User: The target is the sugar 3,4-ketoisomerase QdtA cupin domain-containing protein from Legionella.

Target sequence: MKDELVEIREFKSIGDDERGVTQEFSIGKNQSEFLCITRKKDTISGNNYHLGIENSLSPKRFVLLTGCIELVYRQVDSHQKHSKVLKAPCIIAIKPKVIHAVKAITDILLLECNSLADIQKDNFKVLV

Starting minibinder: GLEKIIAILKKLIAALKQKGKDLKKLRKEVEALYAQVNKAMEQNEEEDEEYMEALFAILQQLVELLEEVMKQIQEQERQQGRRHHQ

Backbone model:
Amino acid sequence: MKDELVEIREFKSIGDDERGVTQEFSIGKNQSEFLCITRKKDTISGNNYHLGIENSLSPKRFVLLTGCIELVYRQVDSHQKHSKVLKAPCIIAIKPKVIHAVKAITDILLLECNSLADIQKDNFKVLV
Amino acid sequence: GLEKIIAILKKLIAALKQKGKDLKKLRKEVEALYAQVNKAMEQNEEEDEEYMEALFAILQQLVELLEEVMKQIQEQERQQGRRHHQ
Repeated sequence: MKDELVEIREFKSIGDDERGVTQEFSIGKNQSEFLCITRKKDTISGNNYHLGIENSLSPKRFVLLTGCIELVYRQVDSHQKHSKVLKAPCIIAIKPKVIHAVKAITDILLLECNSLADIQKDNFKVLV
Repeated sequence: GLEKIIAILKKLIAALKQKGKDLKKLRKEVEALYAQVNKAMEQNEEEDEEYMEALFAILQQLVELLEEVMKQIQEQERQQGRRHHQ
């Protein structure tokens, strides 16, 4: 689908044997610093957007490693809310100027594909 | 109403053009006005489409203004650089 505010990409399965599963994924752009995040079931995180001045935030990327979330989002200049239920594993790319919030449907483990410094420079809190 | 919001917006736009402006303060003021307009939209749902359309246009202008403020902050920090290149 074209022109989505959020892009979801799947991991590629490359191995499945008695030891377990191997999957490959790409976050699209080089990144050396990440935030490793756990969230308990039924908690809500986010309610923010970024202008995407920093390369790591254009788009903002999450890797959902375990669990299930509801992603709620809207453009900064729109009243129309959108929602997706997403199951691990997947990569979530969120465009700049998209207000987003994550509801943990289960306990979750996420990677946020940016440094803390990048967020401190470009983060705007707004309820979805 | 809208007249007060537009007056504040014009003041912020003018402030961005002044020499010696405090960009961090201006950022906070733009964010505060954005929050005020966003709250107004939440409280005035579908009752008045023309009013809501005006608020959305103001939000667009506020986001554009915020982008310009943030670009200037980044440029200021780049020019200031570190006094030492360490």

Expert: All structures and outcomes here are computed predictions, judged at the binding interface, rather than measurements.

User: What do L to F at position 66 and M to F at position 70 do in the binder's third helix?

Expert: The candidate is a far poorer predicted binder than the start. L66 and M70 both rest against the target's L51 and F124, and with two phenylalanines no reliable pose emerges. Rigid rings may fit this greasy patch badly, though either substitution could be responsible.

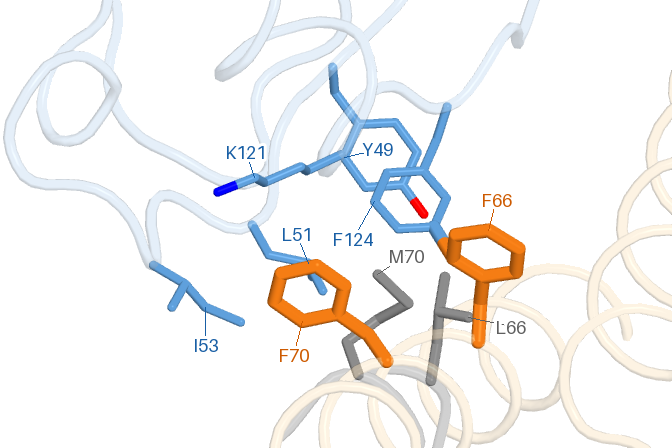
L to F at 66 and M to F at 70 near target L51 and F124, with old side chains gray, new ones orange and target residues blue. In every panel, a dashed line is a polar contact in that particular model; the text counts only contacts that most of the models share.

User: What about L to N at position 59 with M to E at position 70?

Expert: Predicted affinity is much lower. L59 originally lies against the target's D77, and M70 against its L51 and F124, but the candidate cannot be confidently placed. A charge on that hydrophobic patch is plausibly costly, although the effects aren't separated.

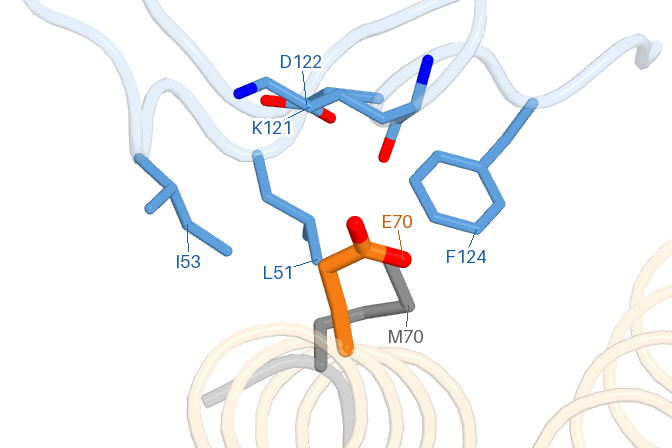
M to E at 70, near target L51, I53 and F124.

User: And Q to K at position 74, further along that helix?

Expert: This is predicted to stabilize the complex greatly, and it becomes the running best. Q74 only grazes the target's I53 and E54. Lysine lays its carbon chain against I53 and forms a salt bridge with E54, which likely outweighs the binder's F56 losing touch with target D77.

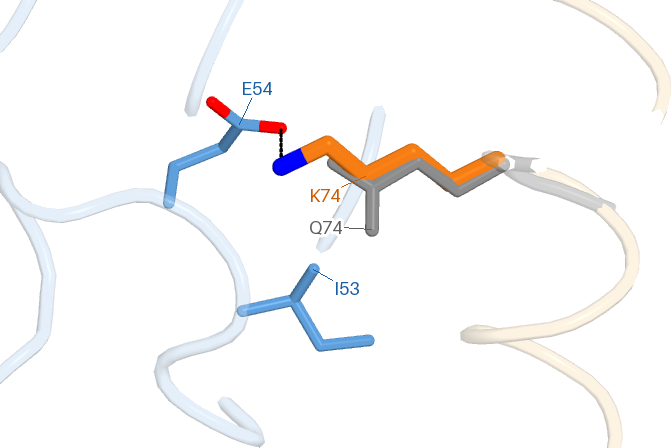
Q to K at 74, with target I53 and E54.

User: How does L to N at position 59 fare alone?

Expert: Predicted affinity is about the same, so the running best stands. Asparagine gives up leucine's contact with target D77 and just brushes V76. Meanwhile, the binder's Y34 trades target V76 for Y49, and its R27 leaves F124 to hydrogen-bond with the K121 backbone. These gains may offset the losses.

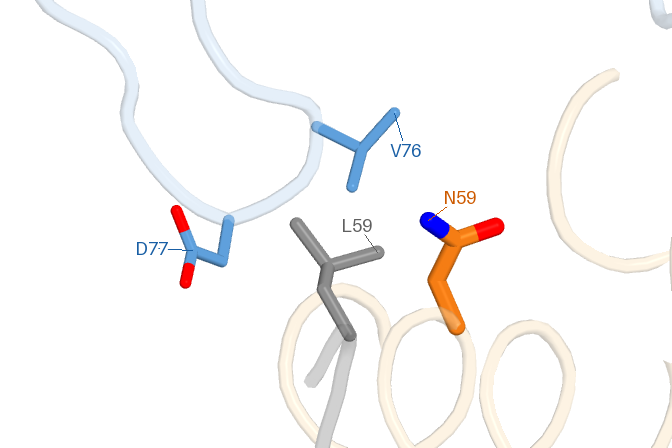
L to N at 59, with target V76 and D77.

User: What does F to I at position 56, in the third helix, do?

Expert: It makes a much poorer predicted binder. F56 sits against the target's S78 and H79, whereas isoleucine finds no lasting contact. The pose shifts, the binder's R27 and E31 leave target F124, and its Y34 loses a hydrogen bond to the V76 backbone. The damage seems to spread well beyond the substituted site.

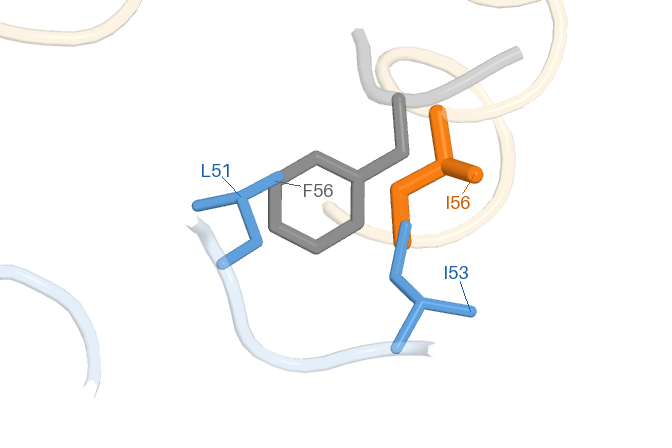
F to I at 56, with the old binder overlaid on the new pose and target L51 and I53 drawn.

User: And E to V at position 67, on the same helix?

Expert: The complex is predicted to be strongly destabilized. Valine touches the target's L51 but cannot replace glutamate's salt bridge to its K97. The binder's R27 and Y34 also rearrange, but they do so harmlessly with asparagine at 59, so the missing charge pair is the likelier cause.

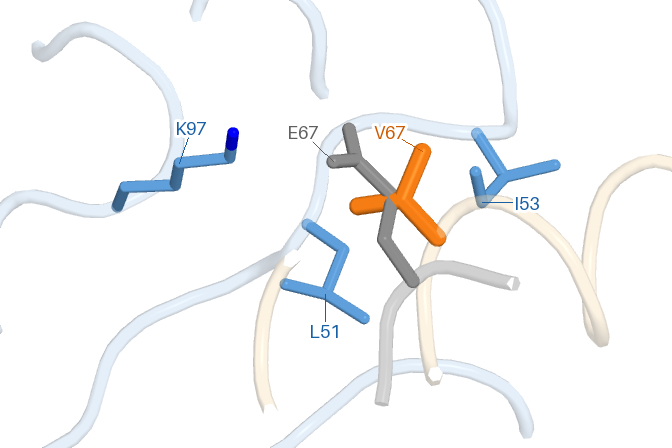
E to V at 67, with target L51 and K97.

User: What about M to R at position 41, in the second helix, with K to Y at position 74?

Expert: Predicted affinity falls sharply, and no dependable pose remains. In the running best, M41 leans on the target's H79 and K74 pairs with its E54. Tyrosine cannot form that salt bridge, and arginine brings positive charge near the target's R74. Either could hurt.

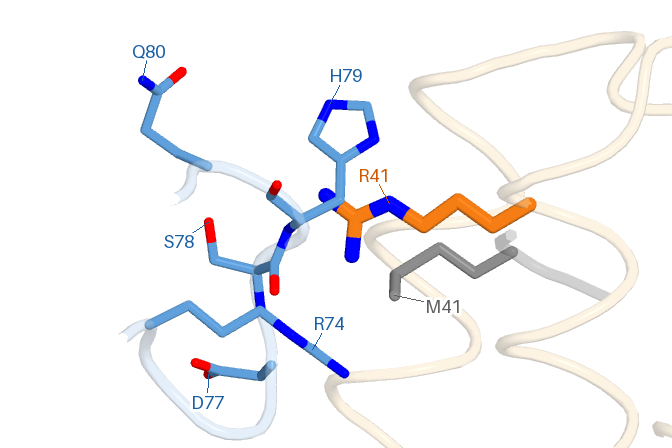
M to R at 41, overlaid on the earlier pose, near target R74 and H79.

User: What happens with I to A at position 6, in the first helix?

Expert: This candidate is a far poorer predicted binder. Neither residue holds a contact with the target. Elsewhere, the binder's Y34 and L59 lose packing on target V76 and D77, while R27, F56 and K74 gain contacts. That doesn't clearly explain the drop, but isoleucine may support the binder's own fold.

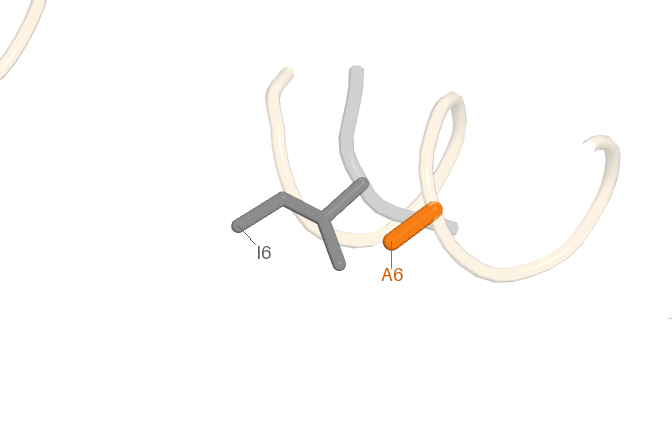
I to A at 6, with no target residue close enough to draw.

User: And E to D at position 31, in the second helix, with K to Q at position 74?

Expert: Together they are predicted to destabilize the complex greatly. The shorter aspartate hardly reaches target F124, which E31 lies against. Glutamine still touches target I53, but a hydrogen bond replaces the salt bridge to E54. That fits the earlier preference for lysine, though aspartate may contribute too.

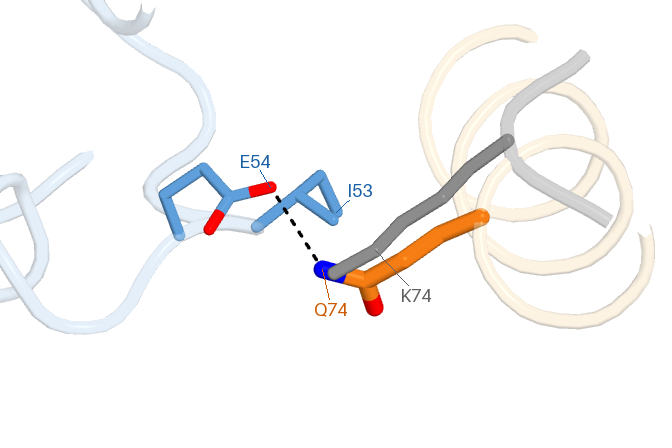
K to Q at 74, with target I53 and E54.

User: How about F to W at position 56 with E to W at position 67?

Expert: Predicted affinity is far lower, and the binder's placement becomes uncertain. One tryptophan replaces the ring beside the target's S78 and H79, and the other removes the charge paired with its K97. Given the result with valine, losing that charge could be enough.

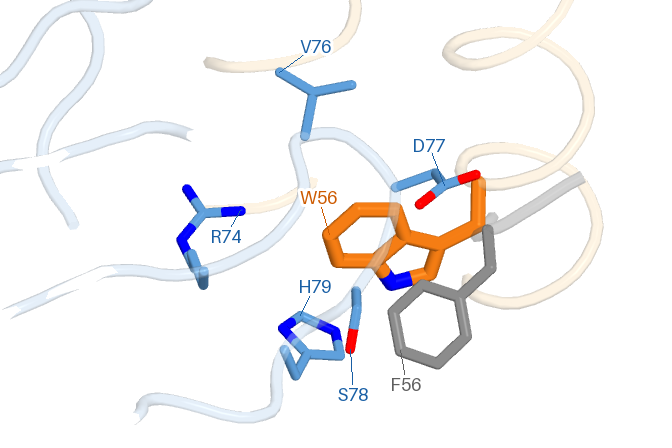
F to W at 56, near target D77, S78 and H79.

User: What do R to G at position 27 and E to L at position 31 do in the second helix?

Expert: They give a much poorer predicted binder, with no trustworthy pose. R27 and E31 both press against the target's F124. Glycine removes a side chain and tends to weaken helices, while leucine changes shape and polarity, so the cause is unresolved.

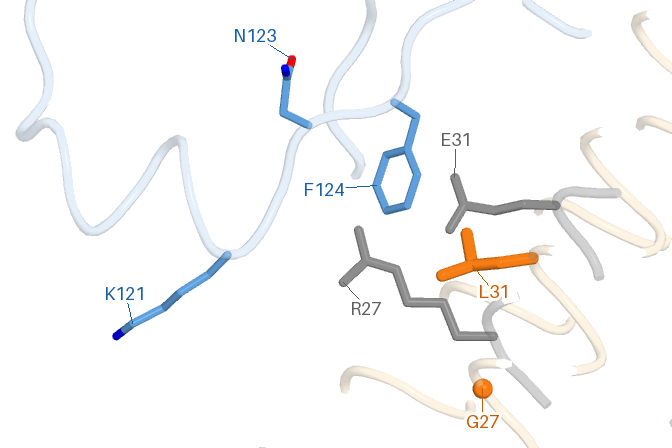
R to G at 27 and E to L at 31, near target N123 and F124.

User: And E to K at position 42, also in the second helix, with M to H at position 70?

Expert: The pair is predicted to destabilize the complex severely, leaving no reliable pose. E42 only skims the target's R74 and L127, whereas M70 nestles against its L51, I53 and F124. A polar ring may suit that patch poorly, or the new lysine may repel target R74.

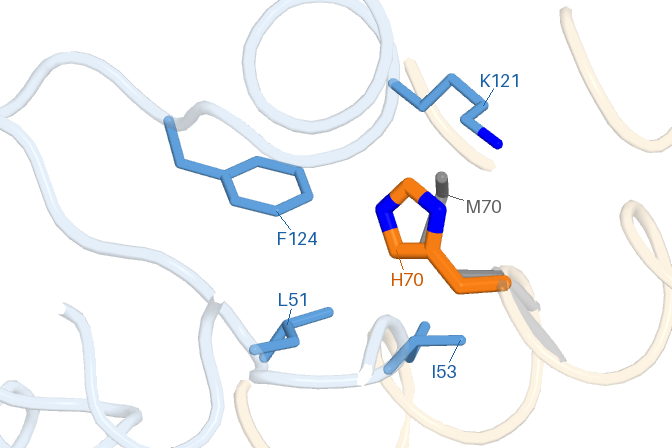
M to H at 70, overlaid on the earlier pose, near target L51, I53 and F124.

User: What about L to F at position 66 by itself?

Expert: Predicted affinity is much lower. Leucine fits against the target's L51 and F124, while phenylalanine yields no confident placement. Both are hydrophobic, so size or shape is probably what matters.

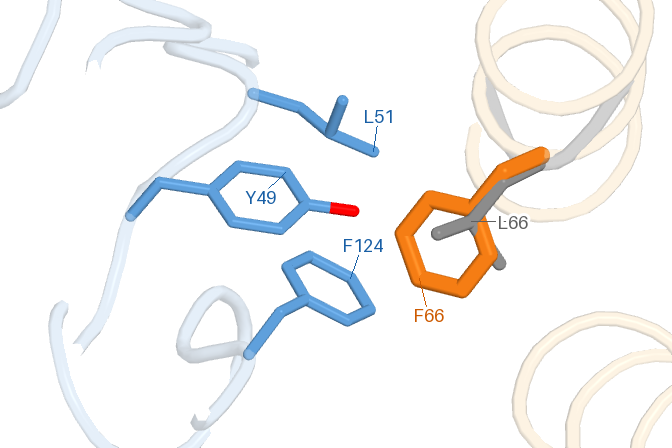
L to F at 66, overlaid on the earlier pose, near target Y49, L51 and F124.

User: And E to A at position 42 with K to E at position 74?

Expert: The candidate is a far poorer predicted binder and has no dependable pose. Alanine removes only glancing contacts with the target's R74 and L127, but glutamate puts a like charge where lysine pairs with its E54. Repulsion is a plausible cause, though it isn't isolated.

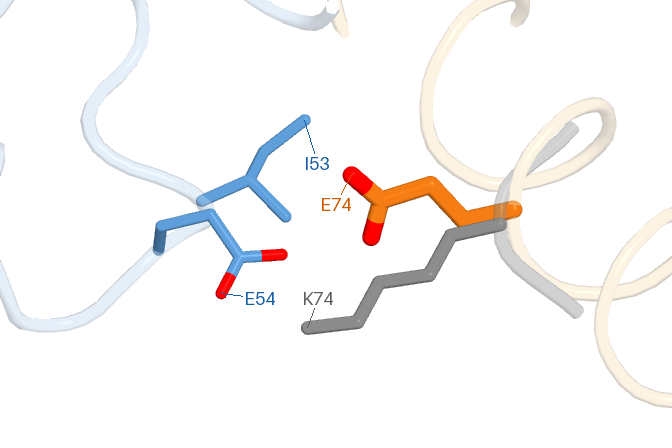
K to E at 74, with target I53 and E54.

User: What does E to R at position 31 do?

Expert: It is predicted to destabilize the complex strongly. E31 lies against target F124, and with arginine the pose becomes uncertain. Aspartate and leucine also appear in poorer candidates, so glutamate's length and charge may both matter, though that contact alone doesn't explain why.

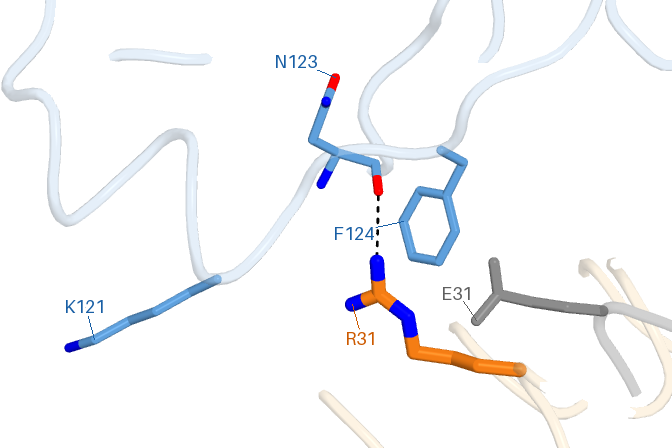
E to R at 31, near target K121 and F124.

User: How about F to A at position 56 with K to M at position 71, both in the third helix?

Expert: Predicted affinity is much higher, making this the running best. Alanine gives up the ring's contacts with target S78 and H79 and only grazes D77. The binder's N38 now hydrogen-bonds to H79, and its E42 settles against that residue. Methionine packs against target I53, which K71 scarcely reaches, while the binder's M70 lets go of it.

Alanine may make room around H79 in a way isoleucine doesn't, and methionine suits the hydrophobic I53. Neither can be credited alone.

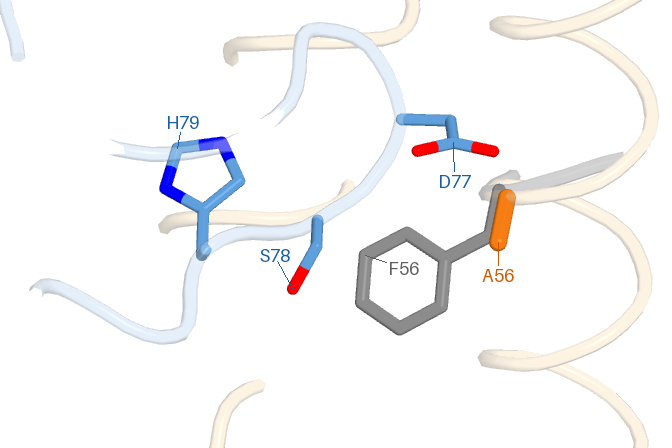
F to A at 56, with target D77, S78 and H79.

User: And L to N at position 59 in this design?

Expert: Here it makes a far poorer predicted binder. Leucine's contact with target D77 disappears, and asparagine holds no steady contact. The binder's R27 and Y34 again leave target F124 and V76 for K121 and Y49. The substitution is neutral earlier, so L59 may matter more once the neighboring F56 ring is gone.

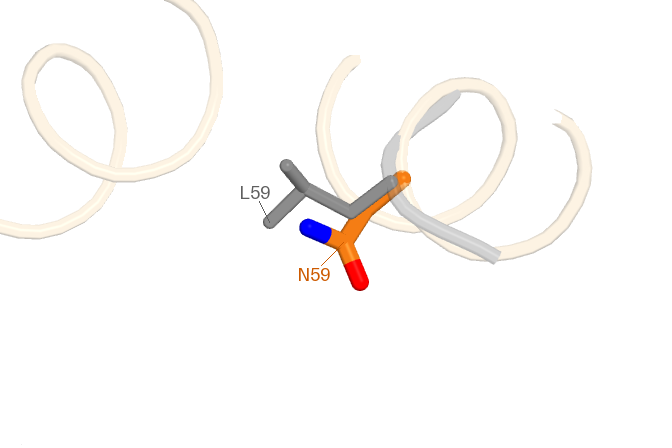
L to N at 59, with the old binder overlaid on the new pose and no target residue close enough to draw.

User: Which design is best overall, and what does this target want?

Expert: The best carries F to A at position 56, K to M at position 71 and Q to K at position 74. It is a far better predicted binder than the start, with a confidently modelled interface.

Final sequence: GLEKIIAILKKLIAALKQKGKDLKKLRKEVEALYAQVNKAMEQNEEEDEEYMEALAAILQQLVELLEEVMMQIKEQERQQGRRHHQ

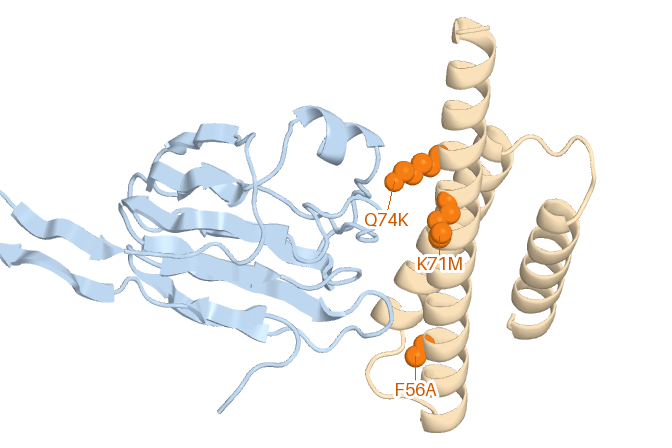
The final complex, with the target pale blue, the binder pale orange and side chains that differ from the start as orange spheres.

The predictions favor a binder whose second and third helices combine fitted hydrophobic packing with complementary charges. Binder L66 and M70 cover the target's L51 and F124 patch, with R27 and E31 also against F124. Binder E67 supplies a negative charge for target K97, and K74 a positive one for target E54.

They also favor a small residue at binder position 56 together with methionine at 71 against target I53, keeping leucine at 59 beside target D77. Binder N38, M41 and E42 then surround target H79, while Y34 and V63 meet target V76, although N38, Y34 and V63 are never varied.

The predictions argue against phenylalanine at binder position 66, isoleucine at 56, arginine at 31, losing either salt bridge, and trimming I6 away from the interface. Rings or a negative charge at 70 also look unfavorable, though that evidence comes only from paired substitutions.